Design review of a minibinder against Enterococcus hirae MerR

The starting design is a 68-residue helical minibinder whose first and third helices lie against the N-terminal helix of its target, the regulatory protein MerR from Enterococcus hirae. All structures and effects on binding described here come from computation, not experiment.

Target sequence: MTHKKKIELLIERVQLIEEAESIDYQEVLLVQQPKRLILKASTVATDEQIDFSLKELHKKYEPLLSTNNQNLFGSIIHLEEDPFTYQVFYFCPDLTIKNEDAEILPAGNYLSYSFKGDYEQRKKGIATIMNYLTTHSLHRASPFYESYLIDFHETNKPEEYVTRLEILVES

Starting design: SGLLQRAMQEVLDEQREAKRDGRDIPARAQLVQQAMDLVEQAKKSPLSEVRGLMNRAMALVREALANQ

Folding the sequences together gives this model.
């Protein structure tokens, strides 16, 4: 990889971090999202297994992912489990991909809740979104999606991690 | 948080490595030095000013890349 290409990727990371610093943390926002495609793992992971599962998934789908180092990734959260389990995924920039593990996240209105830190903040976020649905007479139309905006790739301080919860709502 | 300043420092460090490996381009070197000064200023600035300073630094790095 050339220095020019590496610098371009690092600038994209700076832009991501700058955007993260403008987020209204711990607030439920209604956000319009476009159609998005994800490439999912076939198995579920515990919270501790997410990083390993993402690494294995990356190896499987490397030819279909962006060539840059800043592929956006996350998990589908299986709330019915205790503790929660996760089906990890990567966002695929090419919406035309046909693959048995590919899934379309529909365009539409999503509730969005961003938080810093660890697992306890995730639970608070889920509860806050569920309360928002009830209070505003909104109906859930998808599982919870979790996106990892800032993680160990950007910082060695877990208190700086940034995670976004999303859920599609019926209009 | 210092996350934004640390991330920009990685950009500037990589640009410095590129300068050592490439041809001397004085205009690019000046742009990179100006970006480094803005990052140092941002480290000493109130949070309300950090984003503006880092945006200016990023613009200078993009200009330096365009001169490669």
């Amino acid at each position: 990889m050339t220095h020019k290409k590496k610098i371009e990727l690092l600038i994209e990371r700076v832009q991501l971090i700058e955007e993260a610093e403008s987020i209204d943390y711990q607030e439920v926002l209604l956000v319009q999202q476009p159609k998005r495609l994800i490439l999912k793992a076939s198995t579920v992971a515990t919270d501790e297994q997410i990083d390993f599962s993402l690494k294995e998934l990356h190896k499987k789908y490397e030819p279909l992912l962006s060539t840059n180092n800043q592929n956006l990734f996350g998990s589908i959260i299986h709330l019915e489990e205790d503790p929660f389990t996760y089906q990890v995924f990567y966002f695929c920039p090419d919406l035309t991909i046909k693959n048995e593990d590919a899934e379309i996240l529909p365009a539409g209105n999503y509730l969005s809740y961003s938080f810093k830190g660890d697992y306890e903040q995730r639970k608070k976020g889920i509860a806050t979104i569920m309360n928002y649905l009830t209070t505003h007479s909104l109906h859930r139309a998808s599982p919870f999606y979790e996106s990892y905006l800032i993680d160990f790739h950007e910082t060695n301080k877990p208190e700086e991690y940034v995670t976004r919860l999303e859920i599609l709502v019926e209009s | 948080s210092g996350l934004l300043q640390r991330a920009m420092q990685e950009v500037l460090d990589e640009q410095r490595e590129a300068k050592r490996d490439g041809r001397d381009i004085p205009a690019r070197a000046q742009l990179v030095q100006q970006a480094m000064d803005l990052v140092e200023q941002a480290k000493k600035s109130p949070l309300s000013e950090v984003r503006g300073l880092m945006n200016r630094a990023m613009a200078l790095v993009r200009e330096a890349l365009a001169n490669q």

Along binder helix 1, L3 and L4 cover target I17, V11 meets target L10 and I11, and Q15 rests on target I7. Binder E14, A18 and D21 gather around target H3, while binder R6, E10 and E14 form salt bridges with target E160, R13 and K6, respectively. From helix 3, M58, V61 and L65 cover a stretch that includes target I7, I11 and V14. The starting design is the first running best.

Trial 1. S1R + A18N changes the binder's first residue, which grazes target E21, and the helix 1 alanine lying against target H3. The modelled interface deteriorates sharply, and both mutations are dropped. The variant cannot be placed reliably, so its contacts are unknown. Asparagine is larger than alanine and less suited to a helix, which may matter, but the arginine could also be responsible.

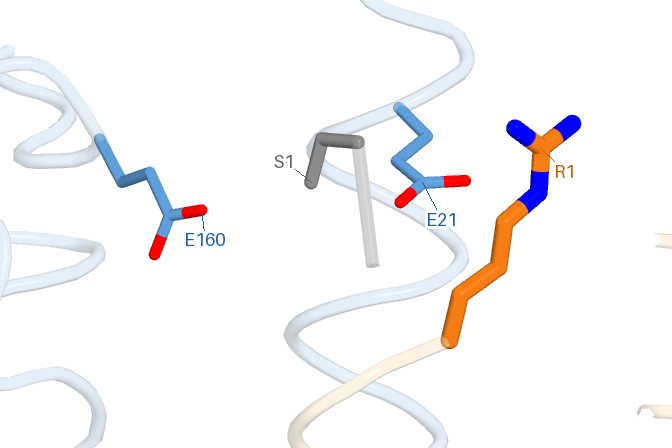
S1R near target E21 and E160, with the variant laid onto the earlier pose, the old side chain gray, the new one orange and target residues blue. These views use one predicted model apiece and draw its polar contacts as dashes; the text follows the consensus of the predictions, so the two can differ.

Trial 2. E14A replaces a binder glutamate that hydrogen-bonds to target H3, forms a salt bridge with K6 and lies against I7 and L10. The variant is predicted to bind far worse and is discarded. No dependable pose emerges. Alanine has neither the charge nor the reach for those interactions, so the glutamate probably anchors this end of the interface.

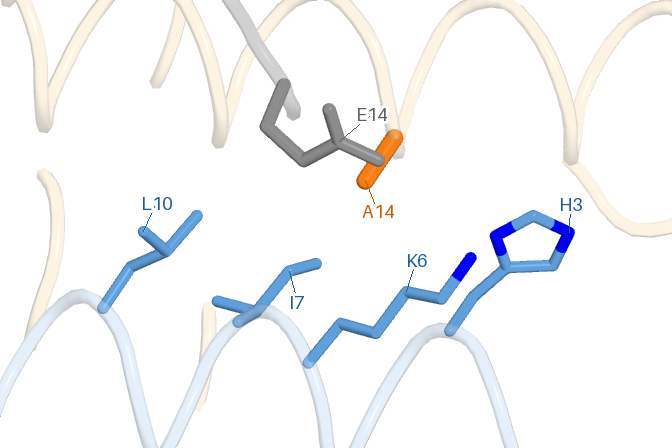
E14A with target H3, K6, I7 and L10.

Trial 3. R6P + V11I alters two helix 1 positions. Binder R6 pairs with target E160 close to the like-charged K157, and binder V11 sits on target L10 and I11. The modelled interface deteriorates, leaving the running best unchanged. The variant's placement is uncertain. Proline removes the charge and interrupts helical hydrogen bonding, while isoleucine adds bulk, and either could account for the loss.

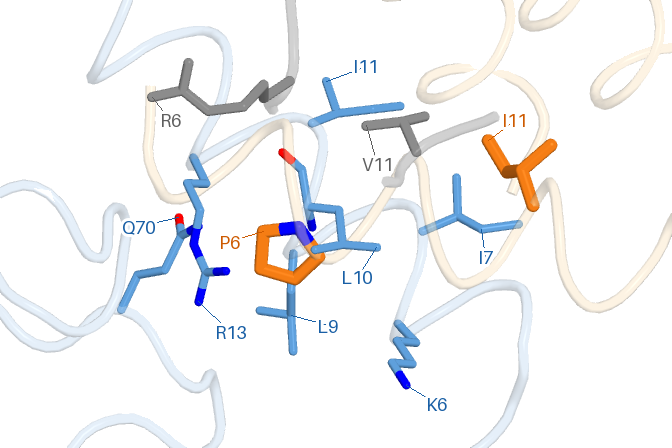
R6P + V11I laid onto the earlier pose, with target residues including L10, I11 and R13.

Trial 4. Q15M + D21E changes the binder glutamine on target I7 and the aspartate that touches and hydrogen-bonds to target H3. The modelled interface improves, and both mutations enter the running best. Each new residue keeps its predecessor's contacts. Methionine is plausibly a better partner for isoleucine than a polar amide is, though the gain cannot be assigned to either mutation alone.

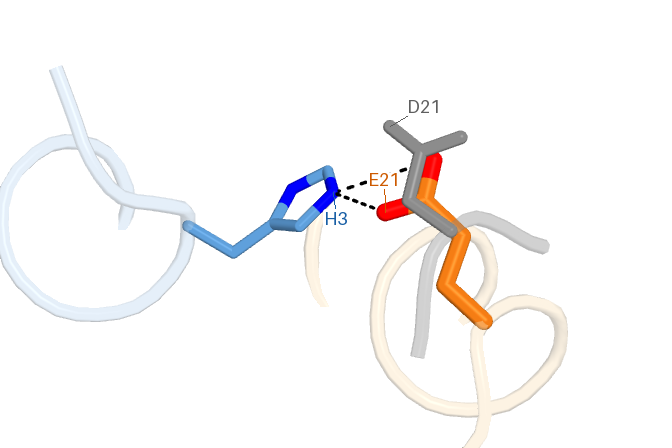
D21E beside target H3.

Trial 5. V11I + P26N again changes the binder valine on target L10 and I11, this time with a helix 2 proline that has no stable target contact. Predicted binding is far worse, so neither is kept. The model finds no trustworthy placement. Two losses involving V11I suggest there is little room for an extra carbon, but removing the proline might also disturb the binder's fold.

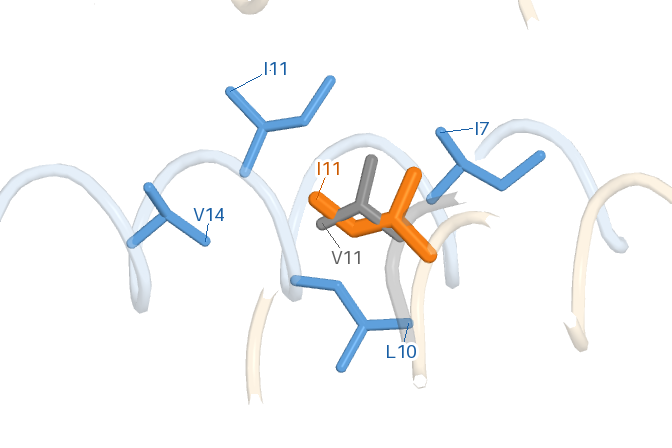
V11I among target I7, L10, I11 and V14.

Trial 6. A7S + R23K replaces a binder alanine in light contact with target R13, V14 and I17, and a loop arginine now resting on target H3. The modelled interface is essentially unchanged, and the running best stands. S7 keeps the same faint contacts, while K23 only brushes H3. Both substitutions are conservative, which probably explains the tolerance.

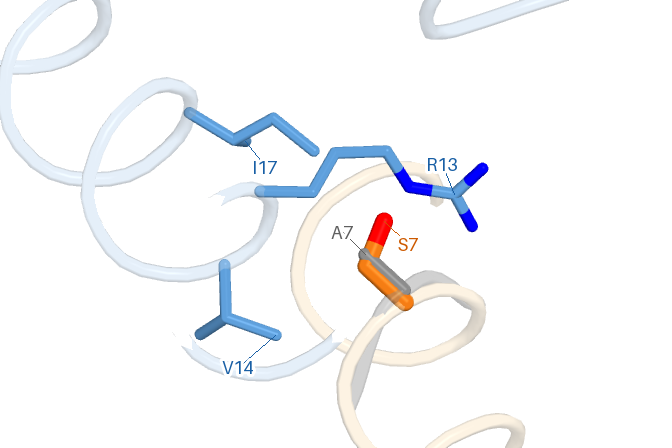
A7S facing target R13, V14 and I17.

Trial 7. L3S + A7E changes binder L3, which in the running best lies against target I17 and E160, and the alanine skimming target R13, V14 and I17. The pair is predicted to bind much worse and is set aside. Its pose is unresolved. Serine would give up hydrophobic cover on I17, and glutamate would push a larger, charged group toward the same patch. Either may be costly.

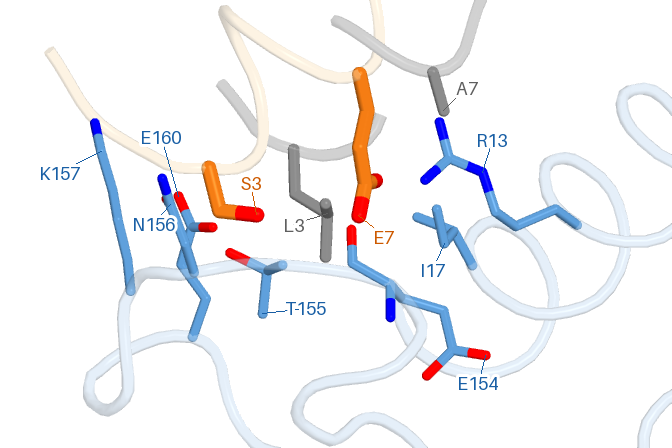
L3S + A7E laid onto the earlier pose, with target residues including R13, I17 and E160.

Trial 8. A27E places a glutamate in binder helix 2, where the alanine has no lasting contact with the target. The variant is predicted to bind better and becomes the running best. E27 makes no lasting contact either, so the contacts do not explain the gain. An effect on the binder's own helix or overall charge is possible.

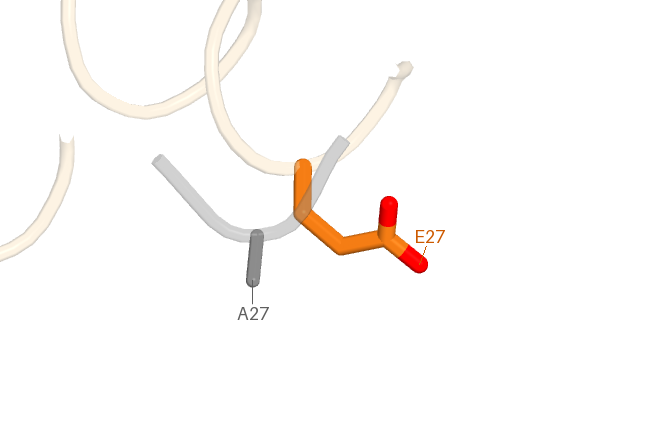
A27E, with no target residue close enough to be drawn.

Trial 9. R6H replaces the binder arginine that forms a salt bridge with target E160 and now also lies against K157. The modelled interface deteriorates greatly, and the arginine stays. Binder H6 holds no consistent contact with the target. Histidine is shorter and mostly uncharged, so this single mutation suggests that reaching E160 is worth more than avoiding the positive charge of K157.

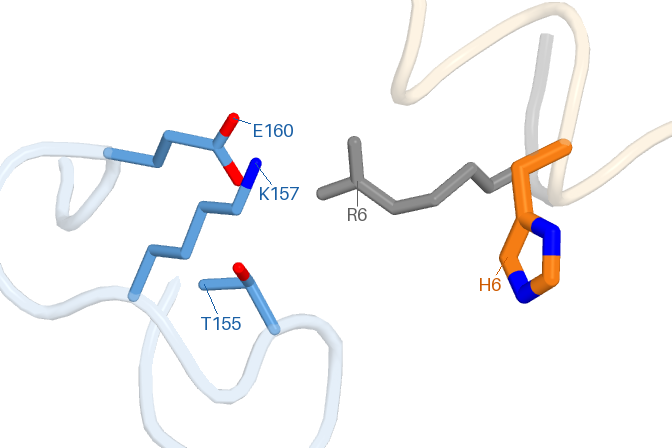
R6H with target T155, K157 and E160.

Trial 10. S1W + A18T revisits the binder serine at the fringe of target E21 and the alanine against target H3. Predicted binding falls steeply, and both are rejected. W1 still only grazes target E21, and binder L4 loses its contact with that residue. T18 stays against H3 and even adds a hydrogen bond. Its branched side chain may sit poorly in the helix, or the tryptophan may disturb the N-terminus.

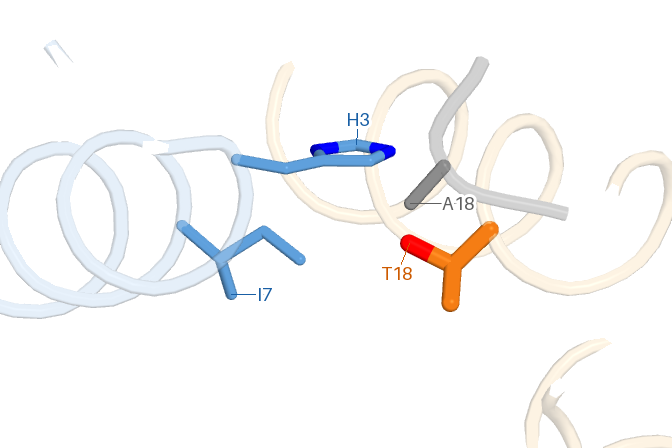
A18T next to target H3 and I7.

Trial 11. E21D + I25T restores the original aspartate in place of the binder glutamate hydrogen-bonded to target H3, and changes a loop isoleucine with no regular target contact. The modelled interface improves, and this variant takes over as the running best. D21 now hardly reaches H3, T25 makes no regular contact, and binder R51 gains one with target E18. That new contact may help, and the hydrogen bond from position 21 appears dispensable.

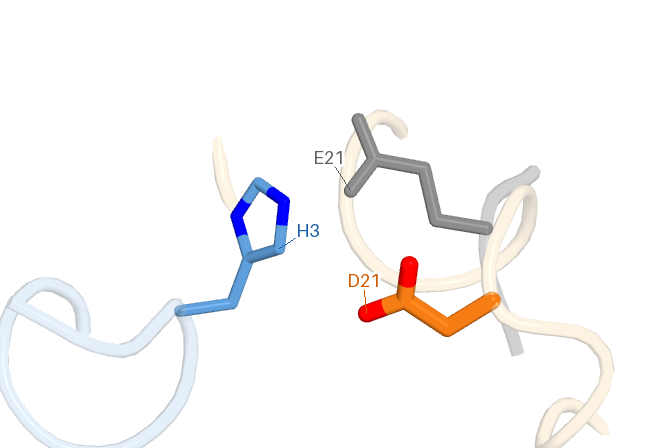
E21D beside target H3.

Trial 12. R6Q + L65K changes the binder arginine at target E160 and K157, and the helix 3 leucine on target I7. The variant is predicted to bind worse and is not carried forward. The pose shifts, with Q6 out of contact and K65 lying against target K4 and pairing with target E8. Binder D24 gains a salt bridge to target K4, but binder L3, E10 and M58 each lose a contact. The new charge pairs seemingly fail to repay what is lost.

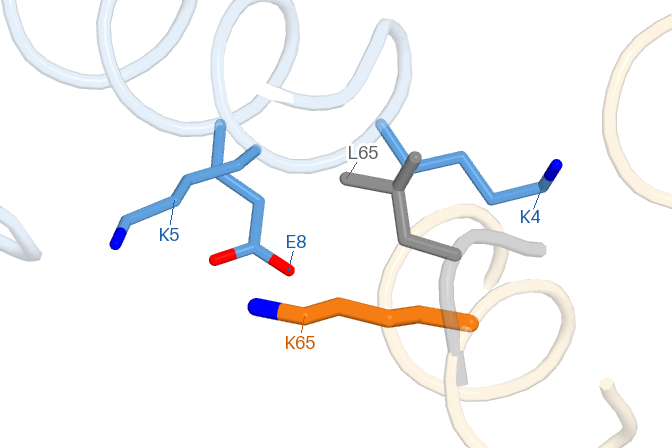
L65K with target K4, K5 and E8, the old binder laid onto the new pose.

Trial 13. M15Y puts an aromatic ring in place of the binder methionine on target I7. Predicted binding stays about level, and methionine is retained. Y15 also rests on I7. Binder R51 and N55 gain contacts around target E18, E21 and S22, while binder L4 and E10 each lose one. Position 15 seems to have room for different large side chains that can cover the isoleucine.

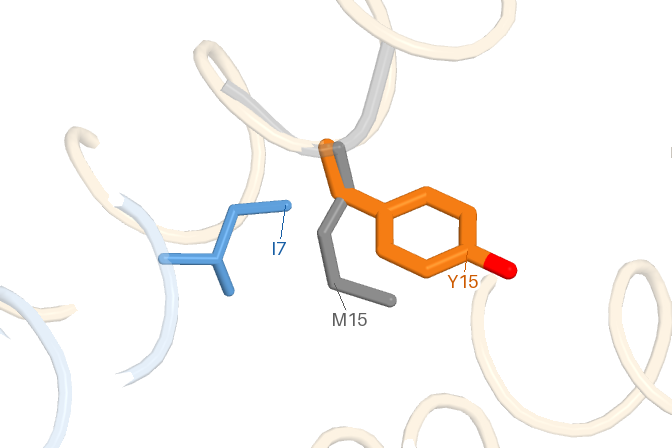
M15Y against target I7.

Trial 14. R6Y + A18P replaces the binder arginine paired with target E160 and the alanine on target H3. The modelled interface deteriorates severely, so the running best remains. Y6 merely brushes target R13, P18 leaves H3, and the contacts of binder E10 with target L10 and binder R51 with target E18 disappear. Both the missing salt bridge and a proline within helix 1 are likely liabilities.

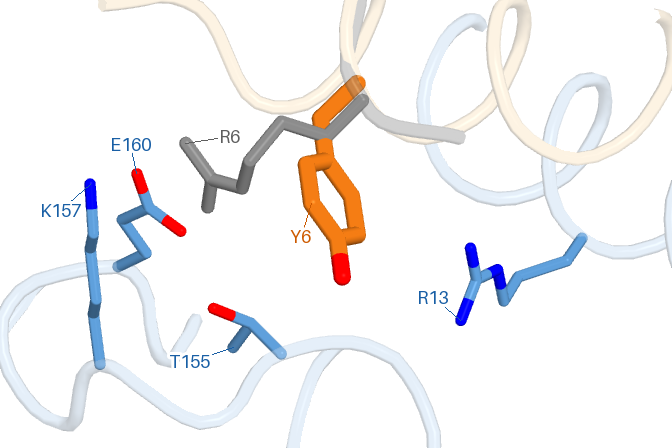
R6Y with target R13, T155, K157 and E160.

Trial 15. A7G + D21K changes two lightly engaged binder residues, the alanine near target R13, V14 and I17 and the aspartate near target H3. The modelled interface holds roughly steady, and neither is adopted. G7 just reaches V14, K21 stays marginal to H3, and several contacts trade places elsewhere, including the loss of binder R51 from target E18. Tolerance of a charge reversal suggests that position 21 contributes little electrostatically.

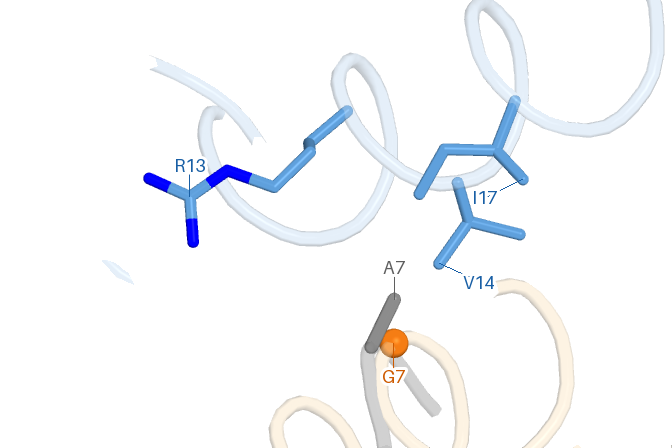
A7G facing target R13, V14 and I17.

Trial 16. R6L + R51N removes two binder arginines, one at target E160 and K157 and the other, in helix 3, against target E18. The variant is predicted to bind far worse and is dropped. L6 has no persistent contact, and N51 only skims target E21. Binder L3 gains target T155, while L4 loses target E21. Since replacing R6 alone is already costly, this says little about R51.

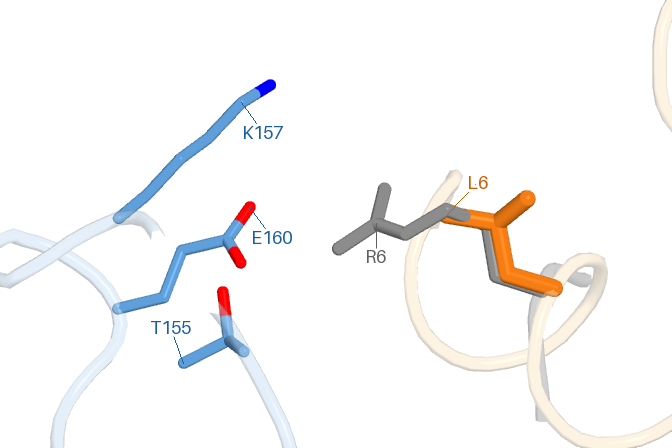
R6L with target T155, K157 and E160.

Trial 17. L3I + R6N changes the binder leucine on target I17 and E160, along with the arginine paired with E160. The modelled interface deteriorates by a wide margin, and neither is kept. I3 holds I17 and reaches target I150 and E154, but N6 is out of contact, and the salt bridge from binder E10 to target R13 disappears. Losing two charge pairs probably outweighs any added packing.

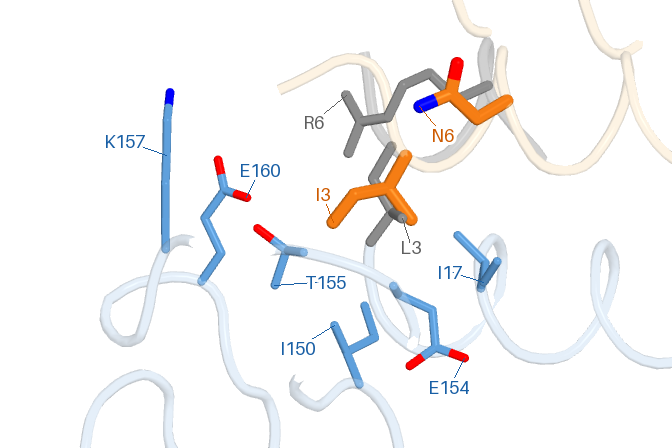
L3I + R6N with target residues including I17, I150, E154 and E160.

The overall best is the design from trial 11, which carries Q15M + I25T + A27E relative to the start. It is predicted to bind far better than the starting design, and its interface is modelled with confidence.

Final design: SGLLQRAMQEVLDEMREAKRDGRDTPERAQLVQQAMDLVEQAKKSPLSEVRGLMNRAMALVREALANQ

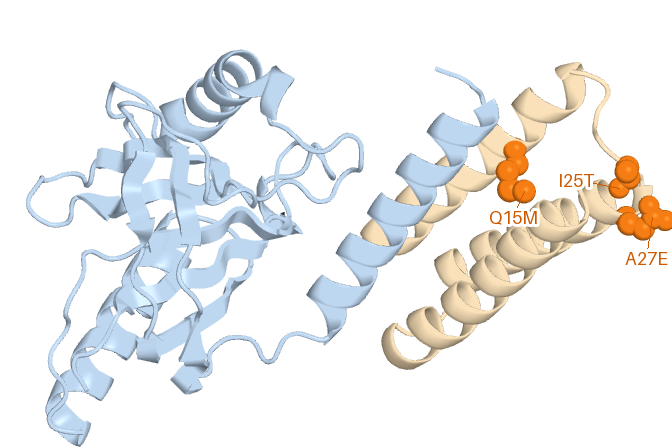
The final complex, with the target pale blue, the binder pale orange and side chains that differ from the start as orange spheres.

The predictions favor a binder that covers the hydrophobic face of the target's N-terminal helix and pairs with the charges beside it. Binder L3 and L4 cover target I17, V11 covers L10 and I11, M8 and M58 cover V14, and M15 and L65 cover I7. Methionine and tyrosine serve about equally at position 15. The strongest evidence supports glutamate at binder 14, for target H3 and K6, and arginine at binder 6, for target E160. Each suffers a large predicted loss when replaced alone, and every variant lacking R6 fares worse. Binder E10 adds a salt bridge to target R13, though it is never mutated.

On the weaker evidence of paired mutations, the predictions favor a small residue at binder 7, valine at 11, alanine at 18 and leucine at 3 and 65, while position 21 is permissive. They argue against proline within helix 1, extra bulk at 1, 11 or 18, and polar replacements for the leucines. Binder T25 and E27 are worth carrying forward, although neither has a steady target contact and only E27 is shown to help the prediction by itself.